Side-chain swaps in a minibinder against a YdhG-like protein

The target was a YdhG-like domain-containing protein from Bacilli, and the sequence used may be a single domain of it. The site was largely helical, with a hydrophobic patch bordered by charged and polar side chains and a few loop residues.

Target sequence: MLNLQDFYPTYSEAMIAKLTELQQLIWTVANEQGNAVSESSKWGQLSIASSKGTPIRIAKFSDDEIGLFVHCQTTLIETWKTLFPDRLSFSGNRAVVLSVETPLQAAELKVCIDMALNYRTQK

The starting design, a 94-residue helical minibinder: NPKRESRRLVREARRIIRRIRRILEKVEKVGAKRFRELLRVIRALIRKIERFIRKNGFKAKYVKKLRLLLIGLKFIFRLLERLLRKAIEREKAQ

Here is the predicted structure of the unmutated complex.
Amino acid sequence: MLNLQDFYPTYSEAMIAKLTELQQLIWTVANEQGNAVSESSKWGQLSIASSKGTPIRIAKFSDDEIGLFVHCQTTLIETWKTLFPDRLSFSGNRAVVLSVETPLQAAELKVCIDMALNYRTQK
Amino acid sequence: NPKRESRRLVREARRIIRRIRRILEKVEKVGAKRFRELLRVIRALIRKIERFIRKNGFKAKYVKKLRLLLIGLKFIFRLLERLLRKAIEREKAQ
Repeated sequence: MLNLQDFYPTYSEAMIAKLTELQQLIWTVANEQGNAVSESSKWGQLSIASSKGTPIRIAKFSDDEIGLFVHCQTTLIETWKTLFPDRLSFSGNRAVVLSVETPLQAAELKVCIDMALNYRTQK
Repeated sequence: NPKRESRRLVREARRIIRRIRRILEKVEKVGAKRFRELLRVIRALIRKIERFIRKNGFKAKYVKKLRLLLIGLKFIFRLLERLLRKAIEREKAQ
């Protein structure tokens, strides 16, 4: 796992801590299913990808929010809005928006992450 | 009335998803029997939604939400299959 303080040197400690929680959750989901992932930089954002899926990017969204981003041409955000209309917040068709100040919705996020990491295996 | 039936199926799907969400919060404490029952419930729901879509047409606007739920439920089904296998292994280790 890449060190997020080094990757995002201007982010606050609270922002880094929350992004690190989300990064760890993505790796947990990947490891539970034996799905190899790699981390890289995409447009200045941390990108986590499996060969079986579509990349997940994680970054600051606003002063008190982080984002989990996927490509807008996927059906993922629309599907997640339908699955979890009251439990998750979204921005357009590209992001799940998560508060820095509250616990991550881990159960819902595990489903979303699993879907992204395996996006190319479904017909 | 197919629009009313679609709304009923969406509500049913969301109730089942909430049940699964609560179980996912405490996965390590959930036994293989519970996962098998969930898989049976989800499979039945998937089949019910598929029958509804086939009867009423894939492109009808009142089935759009069910199409998205179907995609999500199939992913959740595969996730629960993996968790069932892990639960079986935990029970063998005890």

All the structures and binding outcomes described here were computed, and none was measured in an experiment.

The binder met the target through helices 1 and 3. Its Ile17, Phe75 and Ile76 covered the hydrophobic patch of target Leu83, Phe84, Val111 and Met115, while its Leu68 and Leu69 lay against target Thr82. Around these, binder Arg21, Lys64 and Arg82 formed salt bridges with target Glu108, Glu78 and Asp114, respectively. Each mutant was made from, and compared with, the best design up to that point, which I call the baseline.

The first mutant put tyrosine in place of Leu79 on binder helix 3, and it came out ahead in the prediction. The leucine had only grazed target Val111 and Asp114. The tyrosine lay against target Lys110 and Asp114 and hydrogen-bonded to Glu32, while binder Arg21 and Leu24 settled onto target Ala107. A longer side chain with a polar tip probably suited this charged rim better than a short hydrocarbon. This mutant became the baseline.

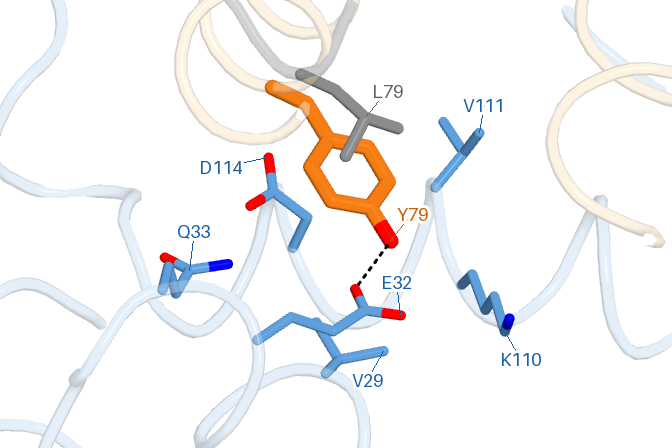
Tyrosine (new, orange) in place of Leu79 (old, gray), with target residues including Glu32, Lys110 and Asp114 in blue. Dashes in these pictures mark polar contacts in a single prediction; some don't hold up in repeat predictions, and the text doesn't count them.

Next came leucine in place of Ile17 on helix 1, with valine in place of Leu69 and lysine in place of the binder's Leu83 on helix 3. The result was a far poorer predicted binder. Lys83 gained a salt bridge to target Glu32, but Leu17 lost target Phe84, Val69 scarcely reached target Thr82 and Leu83, and binder Phe75 came off target Tyr119. Thinner hydrophobic packing may have outweighed the new charge pair, though no single swap could be blamed.

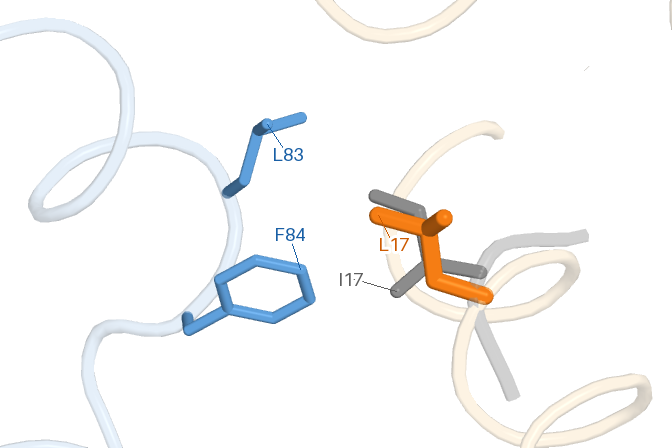
Leucine in place of Ile17, beside target Leu83 and Phe84.

Methionine in place of Leu24, on helix 1, left predicted binding about the same. It kept the contact with target Ala107 and extended to Lys110, and binder Tyr79 picked up target Val111. The extra reach apparently counted for little, and the leucine stayed.

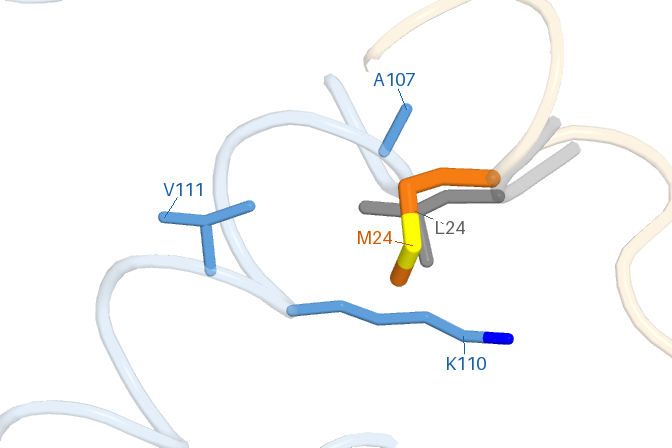
Methionine in place of Leu24, near target Ala107, Lys110 and Val111.

A helix 3 mutant combined arginine in place of Lys64, tyrosine in place of Lys65 and leucine in place of Ile71, and it finished level with the baseline. Arg64 preserved the salt bridge to target Glu78, Tyr65 rested on target Thr82 where the lysine had hardly reached, and position 71 remained peripheral. These swaps mostly conserved the existing interactions, and none was kept.

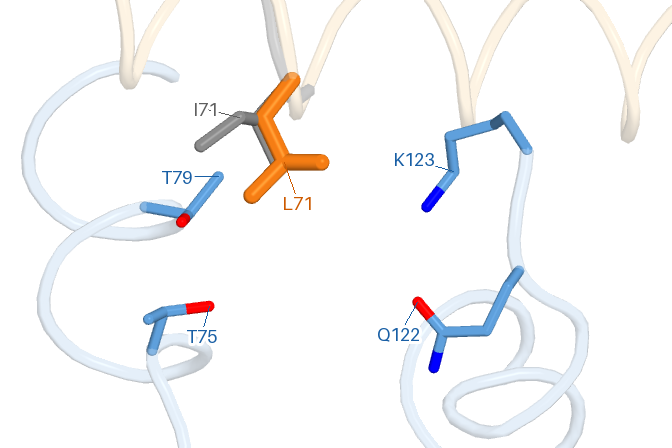
Leucine in place of Ile71, with target Thr75, Thr79 and Gln122.

Tyrosine in place of Phe75, on helix 3, was predicted to impair binding. The phenylalanine had nestled among target Met115, Asn118, Tyr119 and Gln122. The tyrosine held Met115 and Gln122 but traded the remaining packing for a hydrogen bond to the Tyr119 backbone. My reading was that accommodating the hydroxyl, and stripping water from it, cost more than that bond returned.

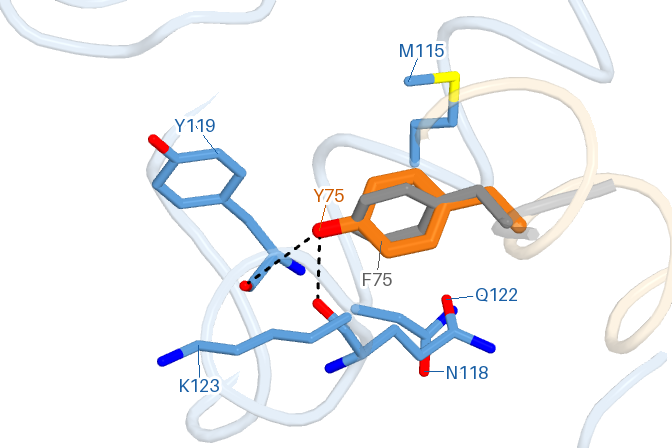
Tyrosine in place of Phe75, among target Met115, Asn118, Tyr119 and Gln122.

With tryptophan in place of Tyr79, the design fell far behind in the prediction. The indole lay on target Ala107, Lys110 and Val111, and the hydrogen bond to target Glu32 was gone. Despite some new contacts along helix 3, helix 1 suffered: binder Arg21 and Leu24 left Ala107, and Ile17 left target Leu83. The bulkier ring seemed to disturb its neighbours while offering no substitute for the tyrosine's polar link.

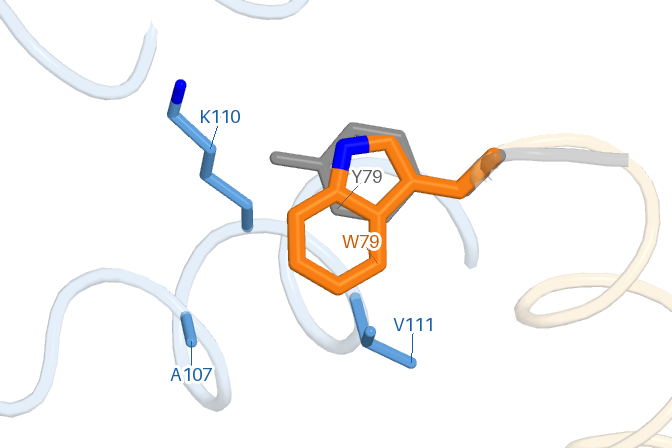
Tryptophan in place of Tyr79, with the old binder laid onto the new pose, near target Ala107, Lys110 and Val111.

Histidine in place of Leu68, tyrosine in place of Phe75 and phenylalanine in place of Ile76, all on helix 3, were together expected to hurt badly. His68 hydrogen-bonded to target Thr79 and Tyr75 to target Asp114, while Phe76 stayed on target Val111. Helix 1, however, lost packing against target Phe84, Pro85 and Ala107. Tyr75 had already been unfavourable alone, and the other swaps may have added to the damage by changing how the helices sat.

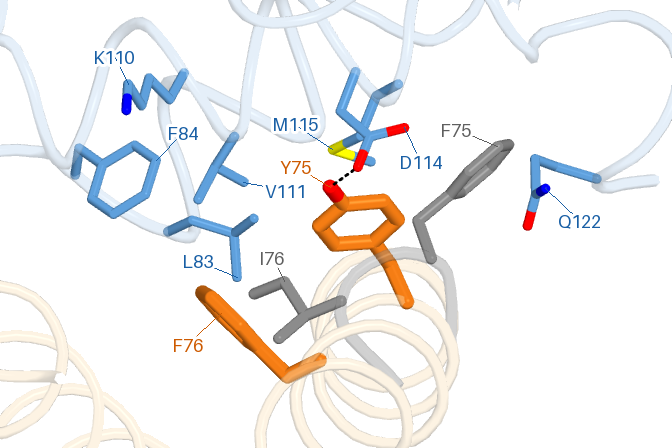
Tyrosine in place of Phe75 and phenylalanine in place of Ile76, with target Phe84, Val111, Asp114 and Met115.

The next mutant carried tyrosine in place of Leu24, isoleucine in place of Gly72 and leucine in place of Arg82, and it was far inferior by the score. It could not be placed reliably on the target, so there were no new contacts to interpret. In the baseline, Gly72 on helix 3 lay close to target Thr79, Leu83 and Met115, where a branched side chain might not fit. Leucine also could not reproduce Arg82's salt bridge to target Asp114.

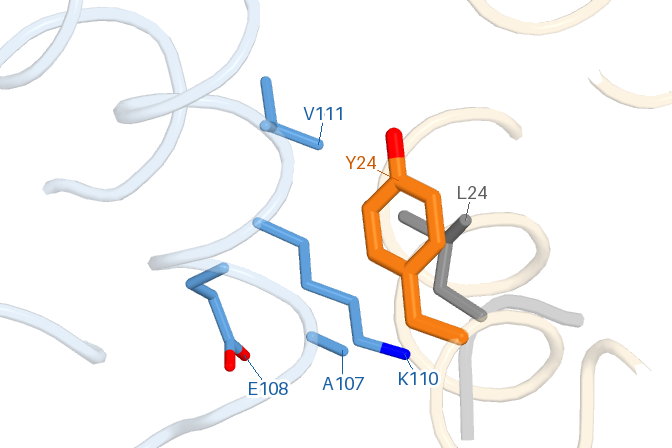
Tyrosine in place of Leu24, with the mutant laid onto the earlier pose, near target Ala107, Glu108, Lys110 and Val111.

Arginine in place of Tyr79 made no real difference to predicted binding. It formed salt bridges with target Glu32 and Asp114, but it also sat near the like charge of target Lys110, and helix 1 lost the same contacts as with tryptophan. Since arginine fared much better than tryptophan, a polar link to the acidic rim looked like the useful feature here. Tyrosine was retained.

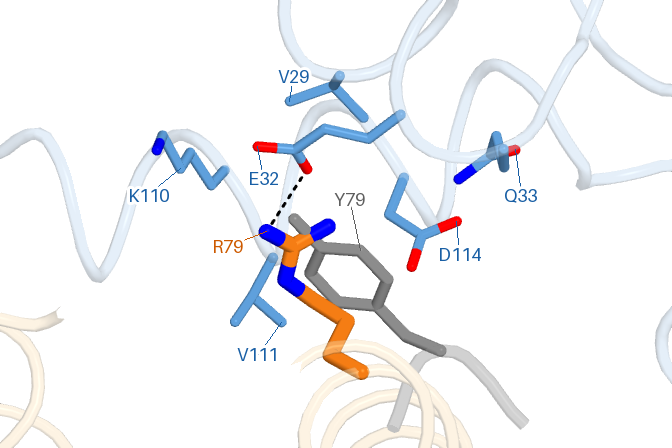
Arginine in place of Tyr79, with target Glu32, Lys110 and Asp114.

Tyrosine in place of Arg14 on helix 1 was then combined with glutamine in place of Lys65 and phenylalanine in place of Leu69 on helix 3. This set was predicted to improve binding. Like the arginine, Tyr14 hydrogen-bonded to the backbone of target Thr82 and leaned on Pro85. Gln65 remained marginal, and Phe69 covered target Thr82 and Leu83 as the leucine had. The rings may have filled the space more fully, but the unchanged contacts did not explain the gain or single out a swap. All three entered the baseline.

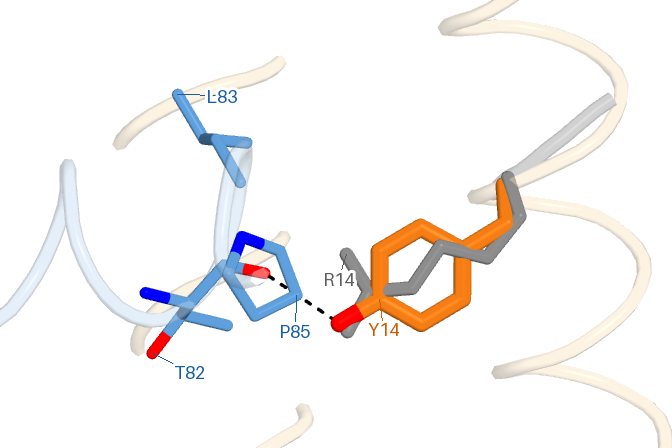
Tyrosine in place of Arg14, beside target Thr82, Leu83 and Pro85.

Arginine in place of Lys86, late in helix 3, came out even with this new baseline. The lysine had only brushed target Glu32, whereas the arginine lay against it and hydrogen-bonded to its backbone, and binder Leu83 also met it. Such edge contacts probably competed with water, and the swap was not adopted.

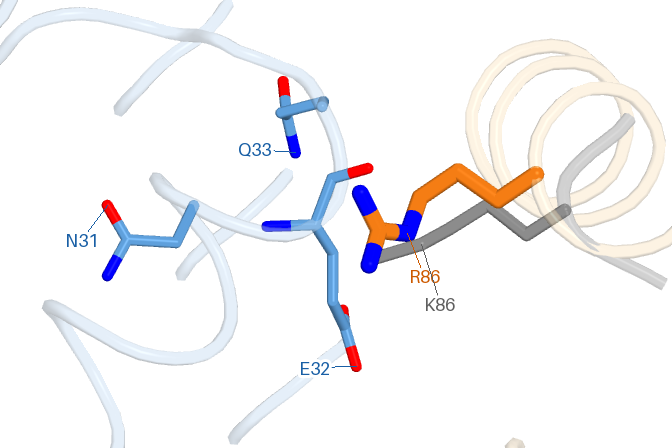
Arginine in place of Lys86, near target Asn31, Glu32 and Gln33.

Serine in place of Ala32 and isoleucine in place of Leu45, again with arginine in place of Lys86, were expected neither to help nor to hurt. The first two sat on binder helix 2 and made no lasting contact with the target before or after. Arg86 repeated its backbone hydrogen bond to target Glu32.

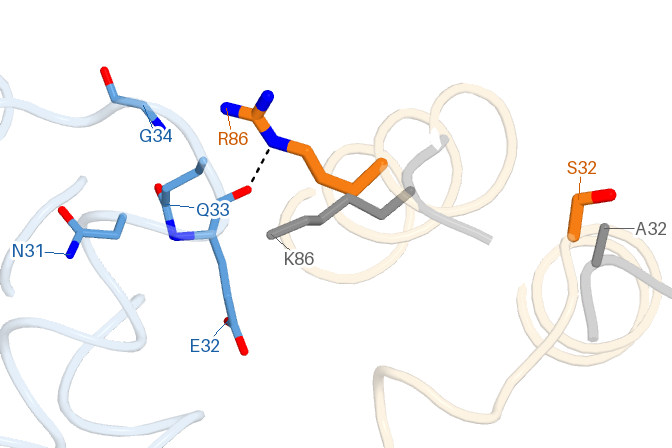
Arginine in place of Lys86 and serine in place of Ala32, with target Asn31 through Gly34.

Another mutant had leucine in place of Ile17, asparagine in place of Lys55 and arginine in place of Lys86, and it was a comparable predicted binder. Asn55, on helix 2, stayed clear of the target, and Arg86 rested on target Glu32. Leu17 kept target Leu83 but again lost Phe84. That this was tolerated hinted that the earlier large drop involving Leu17 owed more to Val69 or Lys83, although the baselines differed.

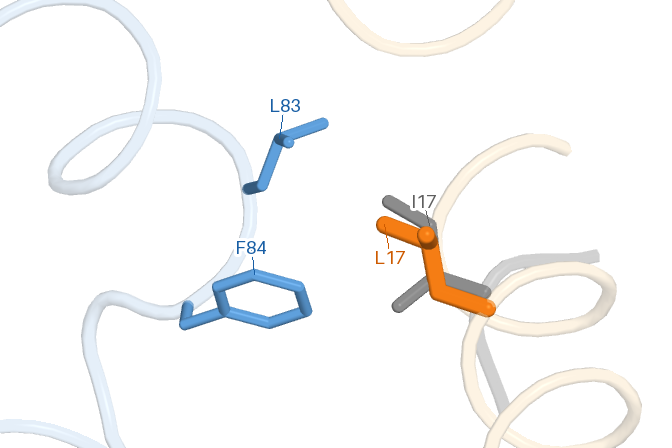
Leucine in place of Ile17, with target Leu83 and Phe84.

Alanine in place of Phe75 left the prediction essentially unchanged. The methyl group still touched target Met115 but gave up Asn118, Tyr119 and Gln122, while binder Arg78 gained packing against Gln122. The contacts did not explain why losing so much cost so little. The ring appeared dispensable, which suggested that tyrosine's penalty had come from its hydroxyl more than from lost packing. Phe75 stayed in the baseline.

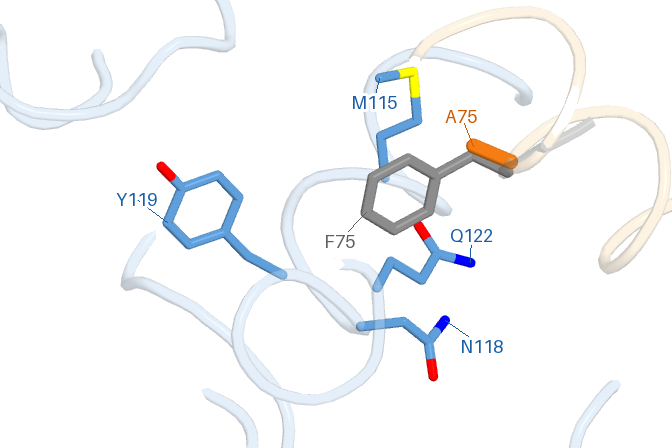
Alanine in place of Phe75, with target Met115, Asn118, Tyr119 and Gln122.

Valine in place of Leu24, valine in place of Lys74 and aspartate in place of Arg82 were predicted to impair binding severely. No dependable model of the complex emerged. Aspartate would have put a negative charge where arginine had paired with target Asp114, so repulsion was a plausible cause. Both mutants lacking Arg82 had now fallen far behind, but both also changed Leu24 and a third residue, leaving the cause unresolved.

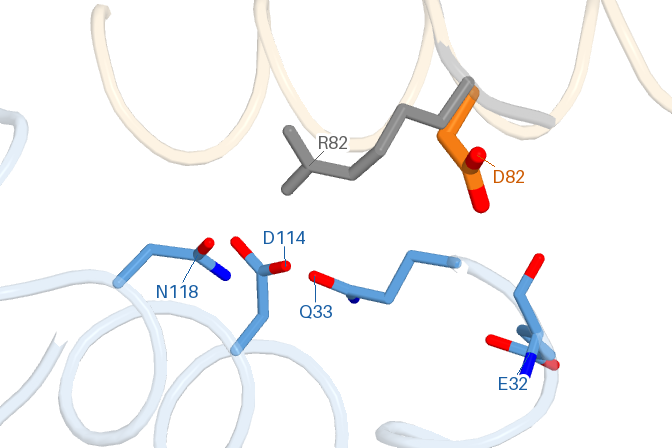
Aspartate in place of Arg82, with the mutant laid onto the earlier pose, near target Glu32, Gln33, Asp114 and Asn118.

Proline in place of Val27, in the loop after binder helix 1, was about equal by the score. The valine had skimmed target Lys110, and the proline made similarly faint contact with Lys110 and Glu32. The loop presumably accepted proline's restricted backbone more easily than the middle of a helix would. The baseline stood.

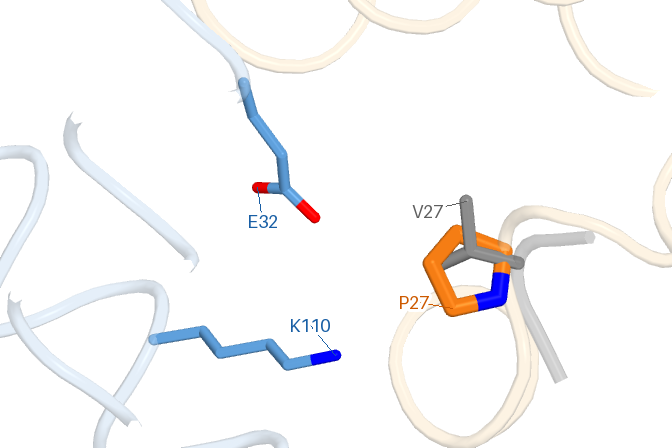
Proline in place of Val27, near target Glu32 and Lys110.

Leucine in place of Ile17, proline in place of Val27 and arginine in place of Lys74 together drew level in the prediction. Leu17 once more held target Leu83 without Phe84, Pro27 stayed at the fringe, and Arg74 lost the lysine's slight contact with target Gln122. None was carried forward.

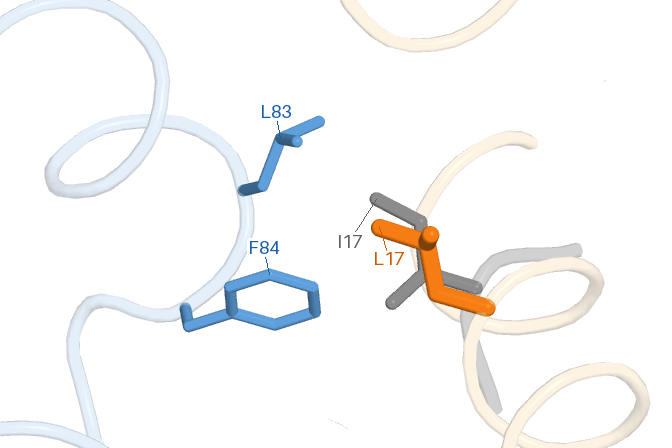
Leucine in place of Ile17, next to target Leu83 and Phe84.

The best design therefore carried tyrosine in place of Arg14, glutamine in place of Lys65, phenylalanine in place of Leu69 and tyrosine in place of Leu79. It was a better predicted binder than the starting design, and its interface was modelled with confidence.

Final sequence: NPKRESRRLVREAYRIIRRIRRILEKVEKVGAKRFRELLRVIRALIRKIERFIRKNGFKAKYVKQLRLFLIGLKFIFRYLERLLRKAIEREKAQ

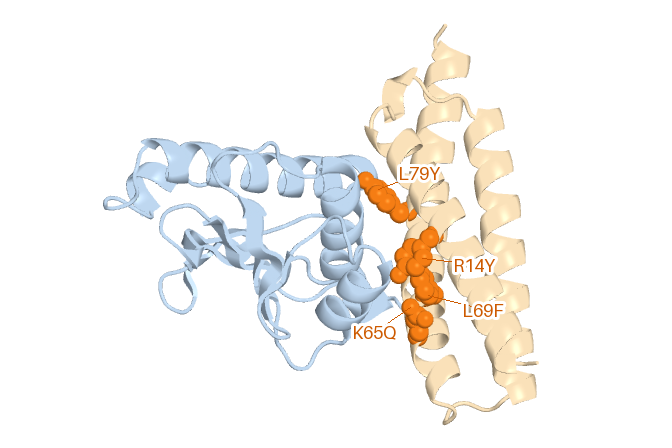
The whole final complex, with the target pale blue, the binder pale orange and side chains that differ from the start as orange spheres.

Against this target, the predictions favoured a hydrophobic centre with polar links around it. Binder position 79 did best with a long side chain able to bond to target Glu32, either tyrosine or arginine. Around target Thr82, Leu83 and Pro85, aromatic residues at binder positions 14 and 69 were favoured as a set with Gln65. Aliphatic residues at positions 17, 24, 68 and 76 supplied further packing, and binder Arg21, Lys64 and Arg82 matched the target's acidic side chains. Position 75 accepted nonpolar residues as different as phenylalanine and alanine, while the swaps tried on helix 2 and at positions 27 and 86 offered no gain.

The predictions argued most directly against tryptophan at binder position 79 and tyrosine at 75. On the weaker evidence of combined swaps, they also discouraged shrinking residue 69, enlarging Gly72 or Ile76, and removing the positive charge at 82. An added hydrogen bond or salt bridge was often not enough to help, and the mutants that advanced kept both helices seated on the target.